# Binding a greasy, charged helical face on a bacterial Hpt domain

The target was an Hpt domain-containing protein from a Bdellovibrionales bacterium. Hpt domains relay phosphoryl groups in bacterial signaling. The site was awkward because it mixed chemistries: methionines, a leucine and a phenylalanine that wanted greasy cover, tyrosines beside them, and acidic and basic residues that each wanted an opposite charge. A binder had to bury the first group without leaving the charged ones unpaired.

Nobody measured binding here; the structures and the effects of every mutation came from computational prediction.

Target sequence: MNFDDMMKELRTEYLDSLPAKLRDLEKSLSQEDVDCLREDFHKLKGTGKTYGFPEISELGEVVERLLIQKPHSYAEVIPNAIGILRDIHRERSASRDFDLSEDGRFRSIRSLNL

Starting binder, a 65-residue minibinder: SEKEKIKEQKEKLKEIKELIKKLGVKDEKKYLDLANDGIAVDDLEHLEFIYRHLKRFYDKEKAKQ

On the target, F3, M6, M7 and L10 made up much of the greasy surface, with M1 at its edge. E9 and E13 supplied negative charge, K21 and K43 positive charge, and Y14 and Y51 aromatic rings. The binder met them mainly with helix 2, helix 3 and the loop between. The starting binder was the first reference, and each step was compared with the reference of the moment.

## 1. K30I and F49Y

K30, on binder helix 2, packed against target F3. F49, on helix 3, sat against E13, Y14 and Y51. The step made K30 greasy and gave the ring at 49 a hydroxyl.

Predicted affinity for the target after K30I and F49Y: greatly reduced. The reference stayed as it was. The model could not settle on a reliable placement for either new side chain, so there were no contacts to explain the drop, and the pair alone could not say which mutation was to blame.

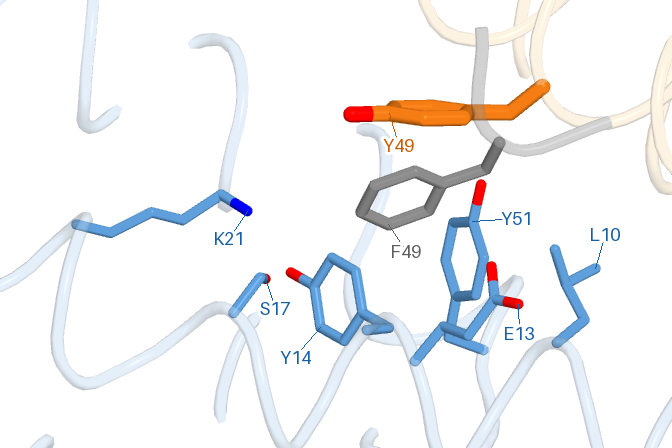
F49Y, with the old side chain in gray, the new one in orange and target residues L10, E13, Y14, S17, K21 and Y51 in blue. Here and below, any dashes link polar atoms that lie close in one sampled model; a bond that most other predictions lack is treated as absent in the text.

## 2. E45D and F57Y

E45, at the start of helix 3, formed a salt bridge with target K21. F57, further along that helix, packed on M1. E45D kept the charge on a shorter side chain, while F57Y added a hydroxyl.

Applied to the reference, E45D with F57Y was predicted to disfavor binding, so neither was kept. D45 lost its steady contact with the target. Y57 stayed on M1 and gained a hydrogen bond to its backbone, and F49 also reached L10. The shorter acid perhaps fell short of K21, but the two mutations were not separated.

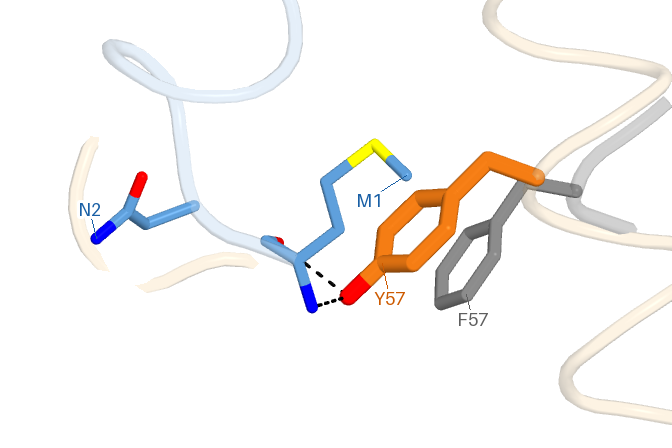
F57Y, with target residues M1 and N2.

## 3. R52K

R52, on helix 3, made a salt bridge with target E13. Lysine kept the positive charge but changed the group carrying it.

Given R52K, the model would expect binding that is diminished. The reference was retained. K52 still formed the salt bridge with E13, so the listed contacts did not account for the loss. Arginine's larger charged group may simply have suited this spot better.

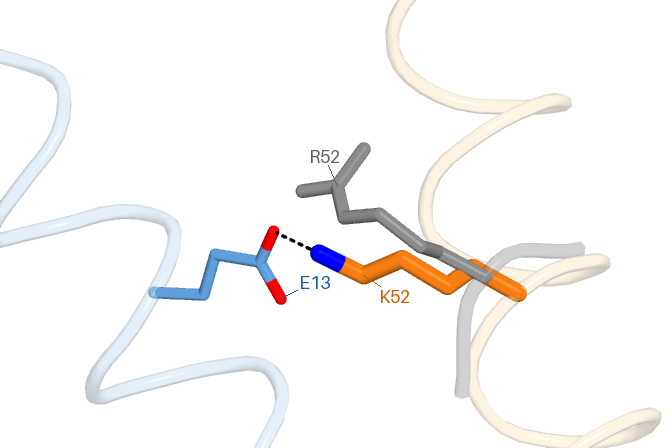
R52K, with target residue E13.

## 4. L54T

L54, on helix 3, packed on target M6. Threonine put a smaller, more polar side chain in its place.

Predicted affinity for the target after L54T: greatly reduced. The reference did not change. T54 had no placement the model trusted, so its contacts could not be read. The likely reason was lost greasy surface opposite a methionine.

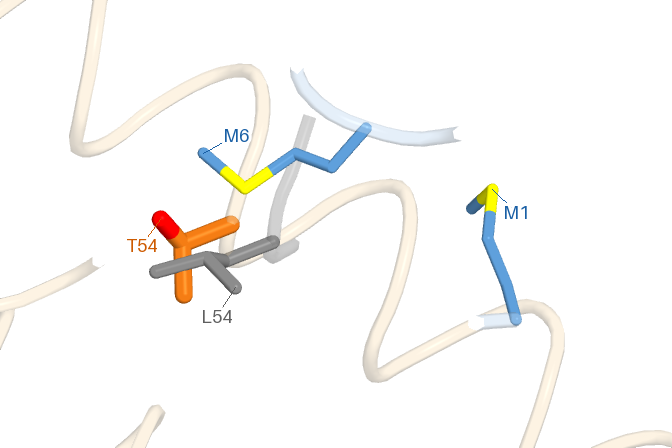
L54T, with target residues M1 and M6.

## 5. F49Y

This step tested F49Y by itself. In the reference, F49 still packed on target E13, Y14 and Y51.

Applied to the reference, F49Y was predicted to be close to binding-neutral, and it was not carried forward. Y49 kept E13 and Y14, lost Y51 and gained a hydrogen bond to S17, which looked like a fair trade. The result also shifted suspicion for the loss in step 1 toward K30I, although an interplay between the two could not be excluded.

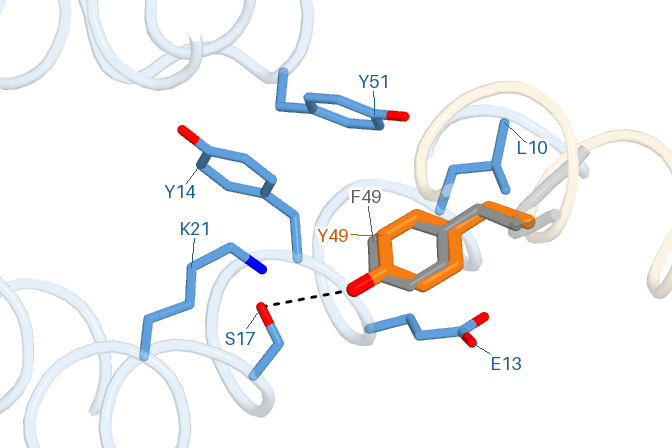
F49Y on its own, with target residues L10, E13, Y14, S17, K21 and Y51.

## 6. Y31L and F57L

Y31, on helix 2, packed on target F3 and M6 and made a hydrogen bond to the backbone of F3. F57 packed on M1. Both aromatic side chains became leucine.

Given Y31L and F57L, the model would expect binding that is diminished. The reference held. Neither leucine was placed with confidence. Leucine cannot make the side-chain hydrogen bond that Y31 made, which may have contributed, but the step did not divide the loss between the two positions.

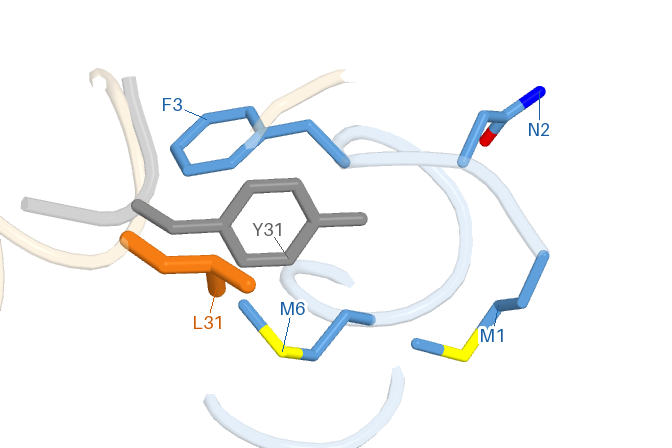
Y31L, with target residues M1, N2, F3 and M6.

## 7. H53K

H53, on helix 3, packed on target M6, E9, L10 and E13, with hydrogen bonds to both glutamates. Lysine offered a longer side chain with a full positive charge.

Predicted affinity for the target after H53K: essentially unchanged. The reference kept H53. K53 formed salt bridges with E9 and E13 and still packed on M6, but lost L10. Stronger charge pairing may have offset the lost greasy contact.

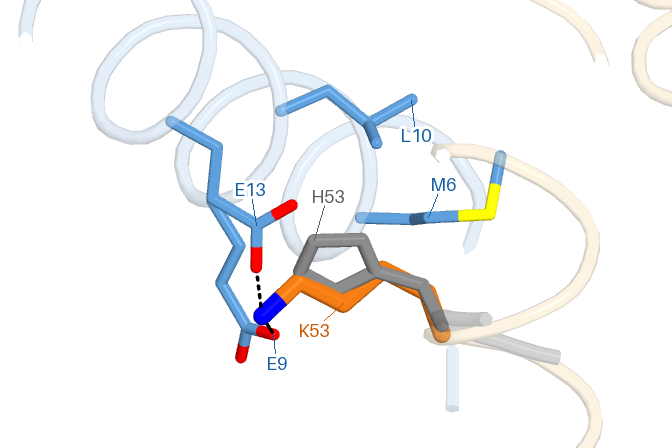
H53K, with target residues M6, E9, L10 and E13.

## 8. F57Q

F57 packed on target M1 near the edge of the site. Glutamine replaced the ring with a polar, uncharged chain.

Applied to the reference, F57Q was predicted to be roughly binding-neutral, and F57 stayed. Q57 still packed on M1. Elsewhere, H53 lost L10 and its hydrogen bond to E13, and L54 lost M6. An aromatic ring was apparently not essential beside M1.

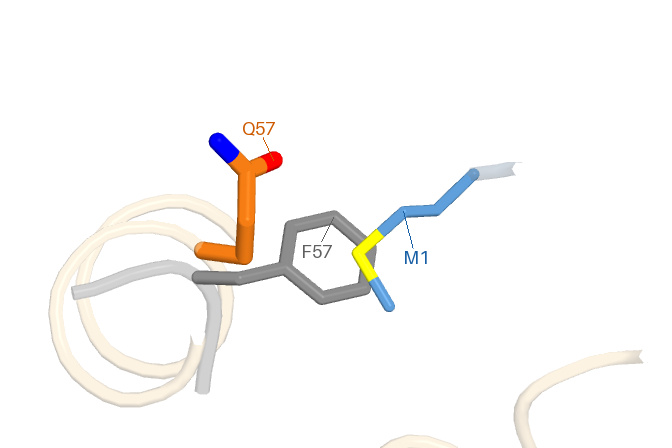
F57Q, with target residue M1.

## 9. D37K and F49R

D37, at the end of helix 2, only grazed target T50. F49 packed on E13, Y14 and Y51. The step reversed the charge at 37 and replaced a greasy ring with a long, positively charged side chain at 49.

Given D37K and F49R, the model would expect binding that is improved. Both were carried forward into a new reference. K37 brushed G46 and T50. R49 packed on L10, E13, Y14 and Y51 and formed a hydrogen bond to Y51, while L54 gained M1. Positive charge near E13 probably helped, though the gain could not be assigned to either mutation alone.

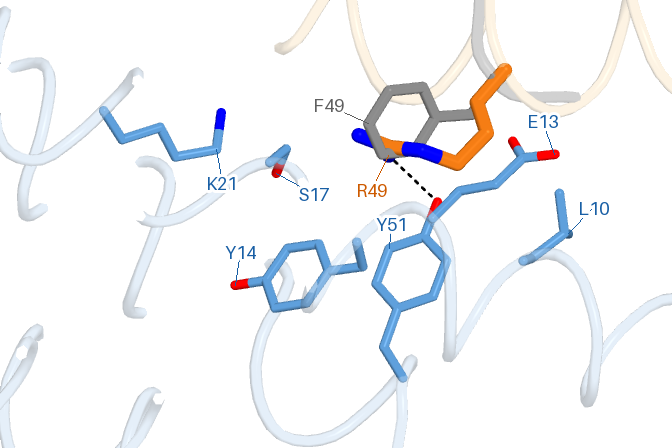
F49R, with target residues L10, E13, Y14, S17, K21 and Y51.

## 10. K7E

K7, on helix 1, had no steady contact with the target. Glutamate reversed its charge.

Predicted affinity for the target after K7E: about the same. The reference was not updated. E7 had no steady target contact either, which fits a position away from the interface.

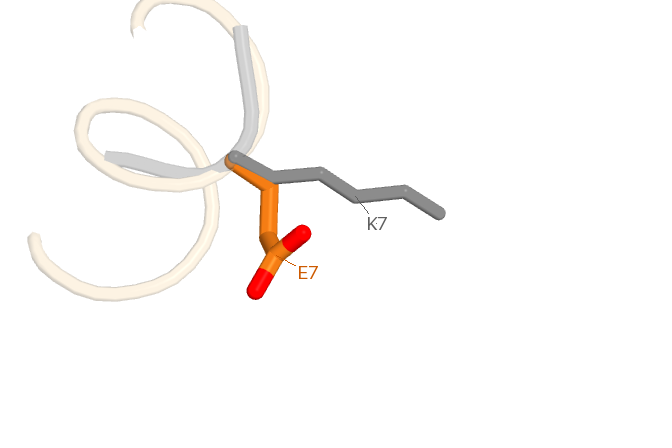
K7E, where no target residue lay close enough to be drawn.

## 11. D43H

D43, in the loop between helices 2 and 3, packed on the target's own K43. Histidine removed the negative charge.

Applied to the reference, D43H was predicted to disfavor binding, so D43 remained. H43 had no steady contact with the target, and R49 lost Y14. The simplest reading was that the target's lysine preferred an acid as its neighbor.

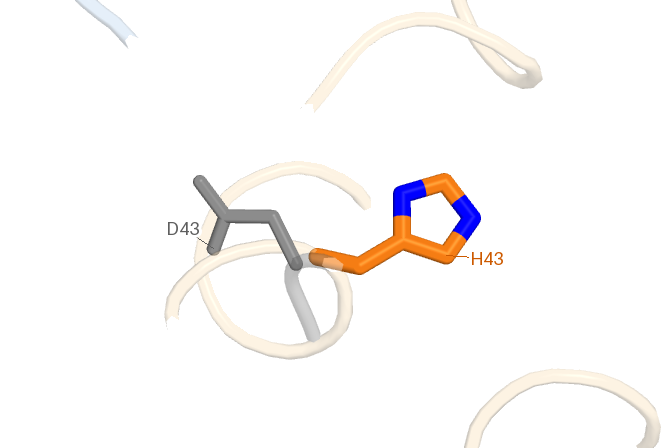
D43H, with the old binder laid onto the new pose and no target residue close enough to be drawn.

## 12. L34Y

L34, on helix 2, packed on target F3 and M7. Tyrosine brought a larger aromatic side chain with a hydroxyl.

Given L34Y, the model would expect binding that is diminished. The reference kept leucine. Y34 touched more of the target (F3, M6, M7, L10 and T50), Y31 gained a hydrogen bond to the backbone of N2, and K37 packed on T50. But D43 lost K43, and L54 lost both M1 and M6. The extra bulk may have cost more around it than it earned.

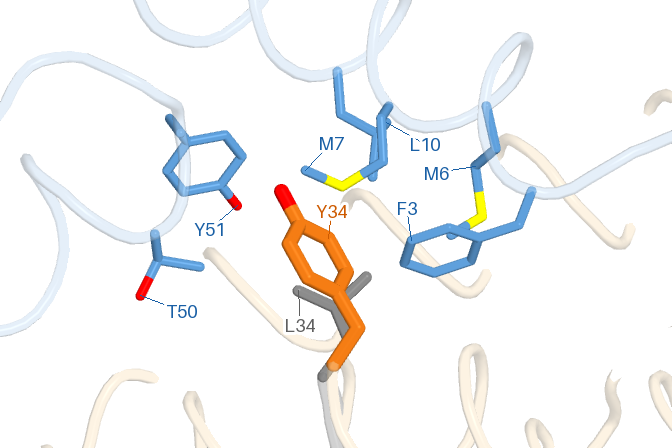
L34Y, with target residues F3, M6, M7, L10, T50 and Y51.

## 13. K5A and Y31W

K5, on helix 1, sat near target K43, a pairing of like charges. Y31 packed on M1, F3 and M6 and made its hydrogen bond to the backbone of F3. The step removed the charge at 5 and enlarged the aromatic side chain at 31.

Predicted affinity for the target after K5A and Y31W: reduced. Neither mutation was kept. A5 had no steady contact. W31 still packed on F3 and M6 but lost M1 and the hydrogen bond. D27 gained F3, while L54 lost M1 and M6. The missing hydrogen bond was a plausible cause, but the mutations were not tested apart.

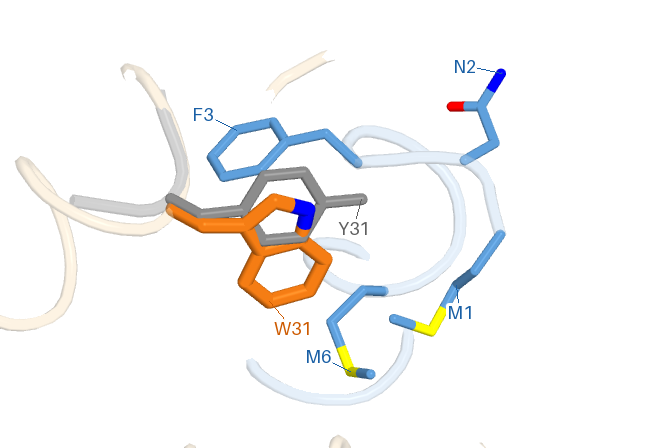
Y31W, with target residues M1, N2, F3 and M6.

## 14. Q9L and F57L

Q9, on helix 1, had no steady target contact, and F57 packed on M1. Both became leucine.

Applied to the reference, Q9L with F57L was predicted to favor binding, and the pair was carried forward. The contacts did not explain why: neither L9 nor L57 touched the target steadily, and L54 lost M1. The credit stayed shared.

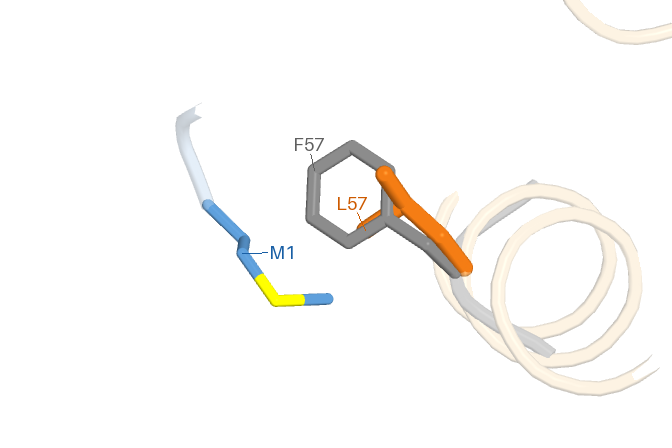
F57L, with target residue M1.

## 15. L34F and R49K

L34 packed on target F3 and M7. R49 packed on L10, E13, Y14 and Y51, with a hydrogen bond to Y51, despite lying near the like-charged K21. The step put a ring at 34 and a lysine at 49.

Given L34F and R49K, the model would expect binding that is greatly diminished. The reference stood. F34 reached F3, M6, M7, L10, T50 and Y51, and K37 packed on T50. K49 made only glancing contact with L10, E13, Y14, S17 and Y51, and H53 lost L10. The weaker hold at 49 may have mattered, but the shares of the two mutations were unknown.

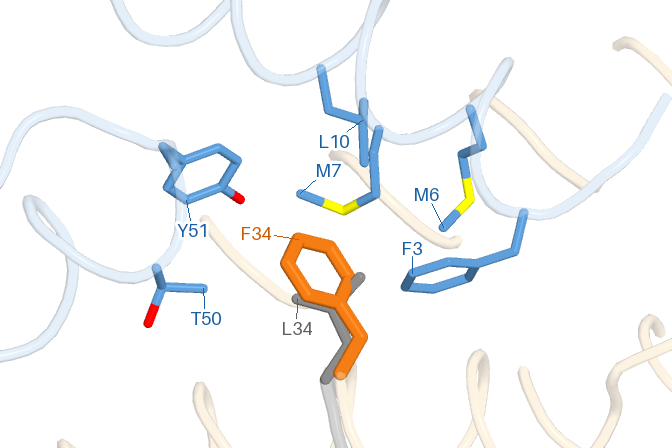
L34F, with target residues F3, M6, M7, L10, T50 and Y51.

## 16. N36D

N36, near the end of helix 2, had no steady contact with the target. Aspartate added a negative charge at nearly the same size.

Predicted affinity for the target after N36D: greatly improved. It was carried forward. D36 itself still had no steady contact. Elsewhere, E2 formed a salt bridge with target K43, L34 gained L10 and K37 packed on T50, while R49 lost Y14 and its hydrogen bond to Y51, and H53 lost its hydrogen bond to E9. These mixed changes did not clearly explain so large an effect.

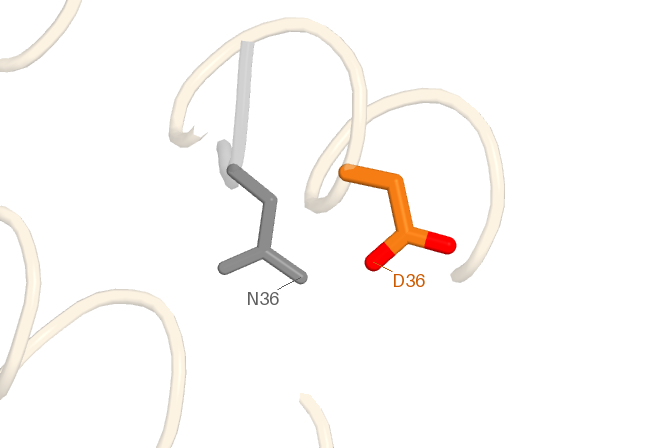
N36D, where no target residue lay close enough to be drawn.

## The best design

The overall best was the design from step 16, which carried Q9L, N36D, D37K, F49R and F57L. Its predicted affinity was far better than that of the starting binder.

Final binder: SEKEKIKELKEKLKEIKELIKKLGVKDEKKYLDLADKGIAVDDLEHLERIYRHLKRLYDKEKAKQ

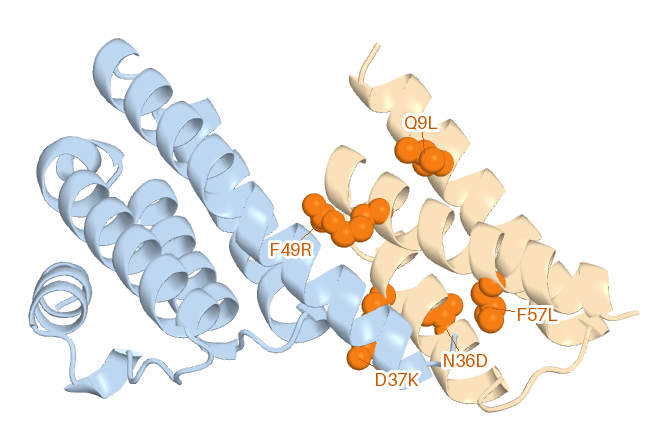
The whole final complex, with the target in pale blue, the binder in pale orange and the side chains that differ from the start as orange spheres.

## What this target wanted from a binder

The predictions favored greasy side chains of the right size on the methionine-rich face. At 54, leucine was clearly preferred to threonine. At 34, leucine beat tyrosine, and phenylalanine also lost, though alongside R49K. More contacts did not guarantee better predicted binding. Tyrosine looked best at 31, where it could both pack and hydrogen-bond to the backbone of F3, but both replacements were tested in company.

Charge had to match its surroundings. The predictions favored arginine at 52 facing E13, and an acid at 43 beside the target's K43. Glutamate at 45 paired with K21; shortening it was unpromising but never isolated. Position 53 accepted histidine or lysine near E9 and E13. At 49, phenylalanine and tyrosine were about equal, arginine arrived with a gain, and lysine appeared only in a losing pair. Keeping lysine at 30 looked prudent, since K30I appeared only in a step with a large loss.

Position 57 was more forgiving: glutamine was tolerated, while leucine featured in both a loss and a gain. Away from direct contact, K7E made little difference, yet N36D gave a large predicted benefit. What the predictions advised against was trimming the greasy core, crowding position 34, or removing the acid beside K43.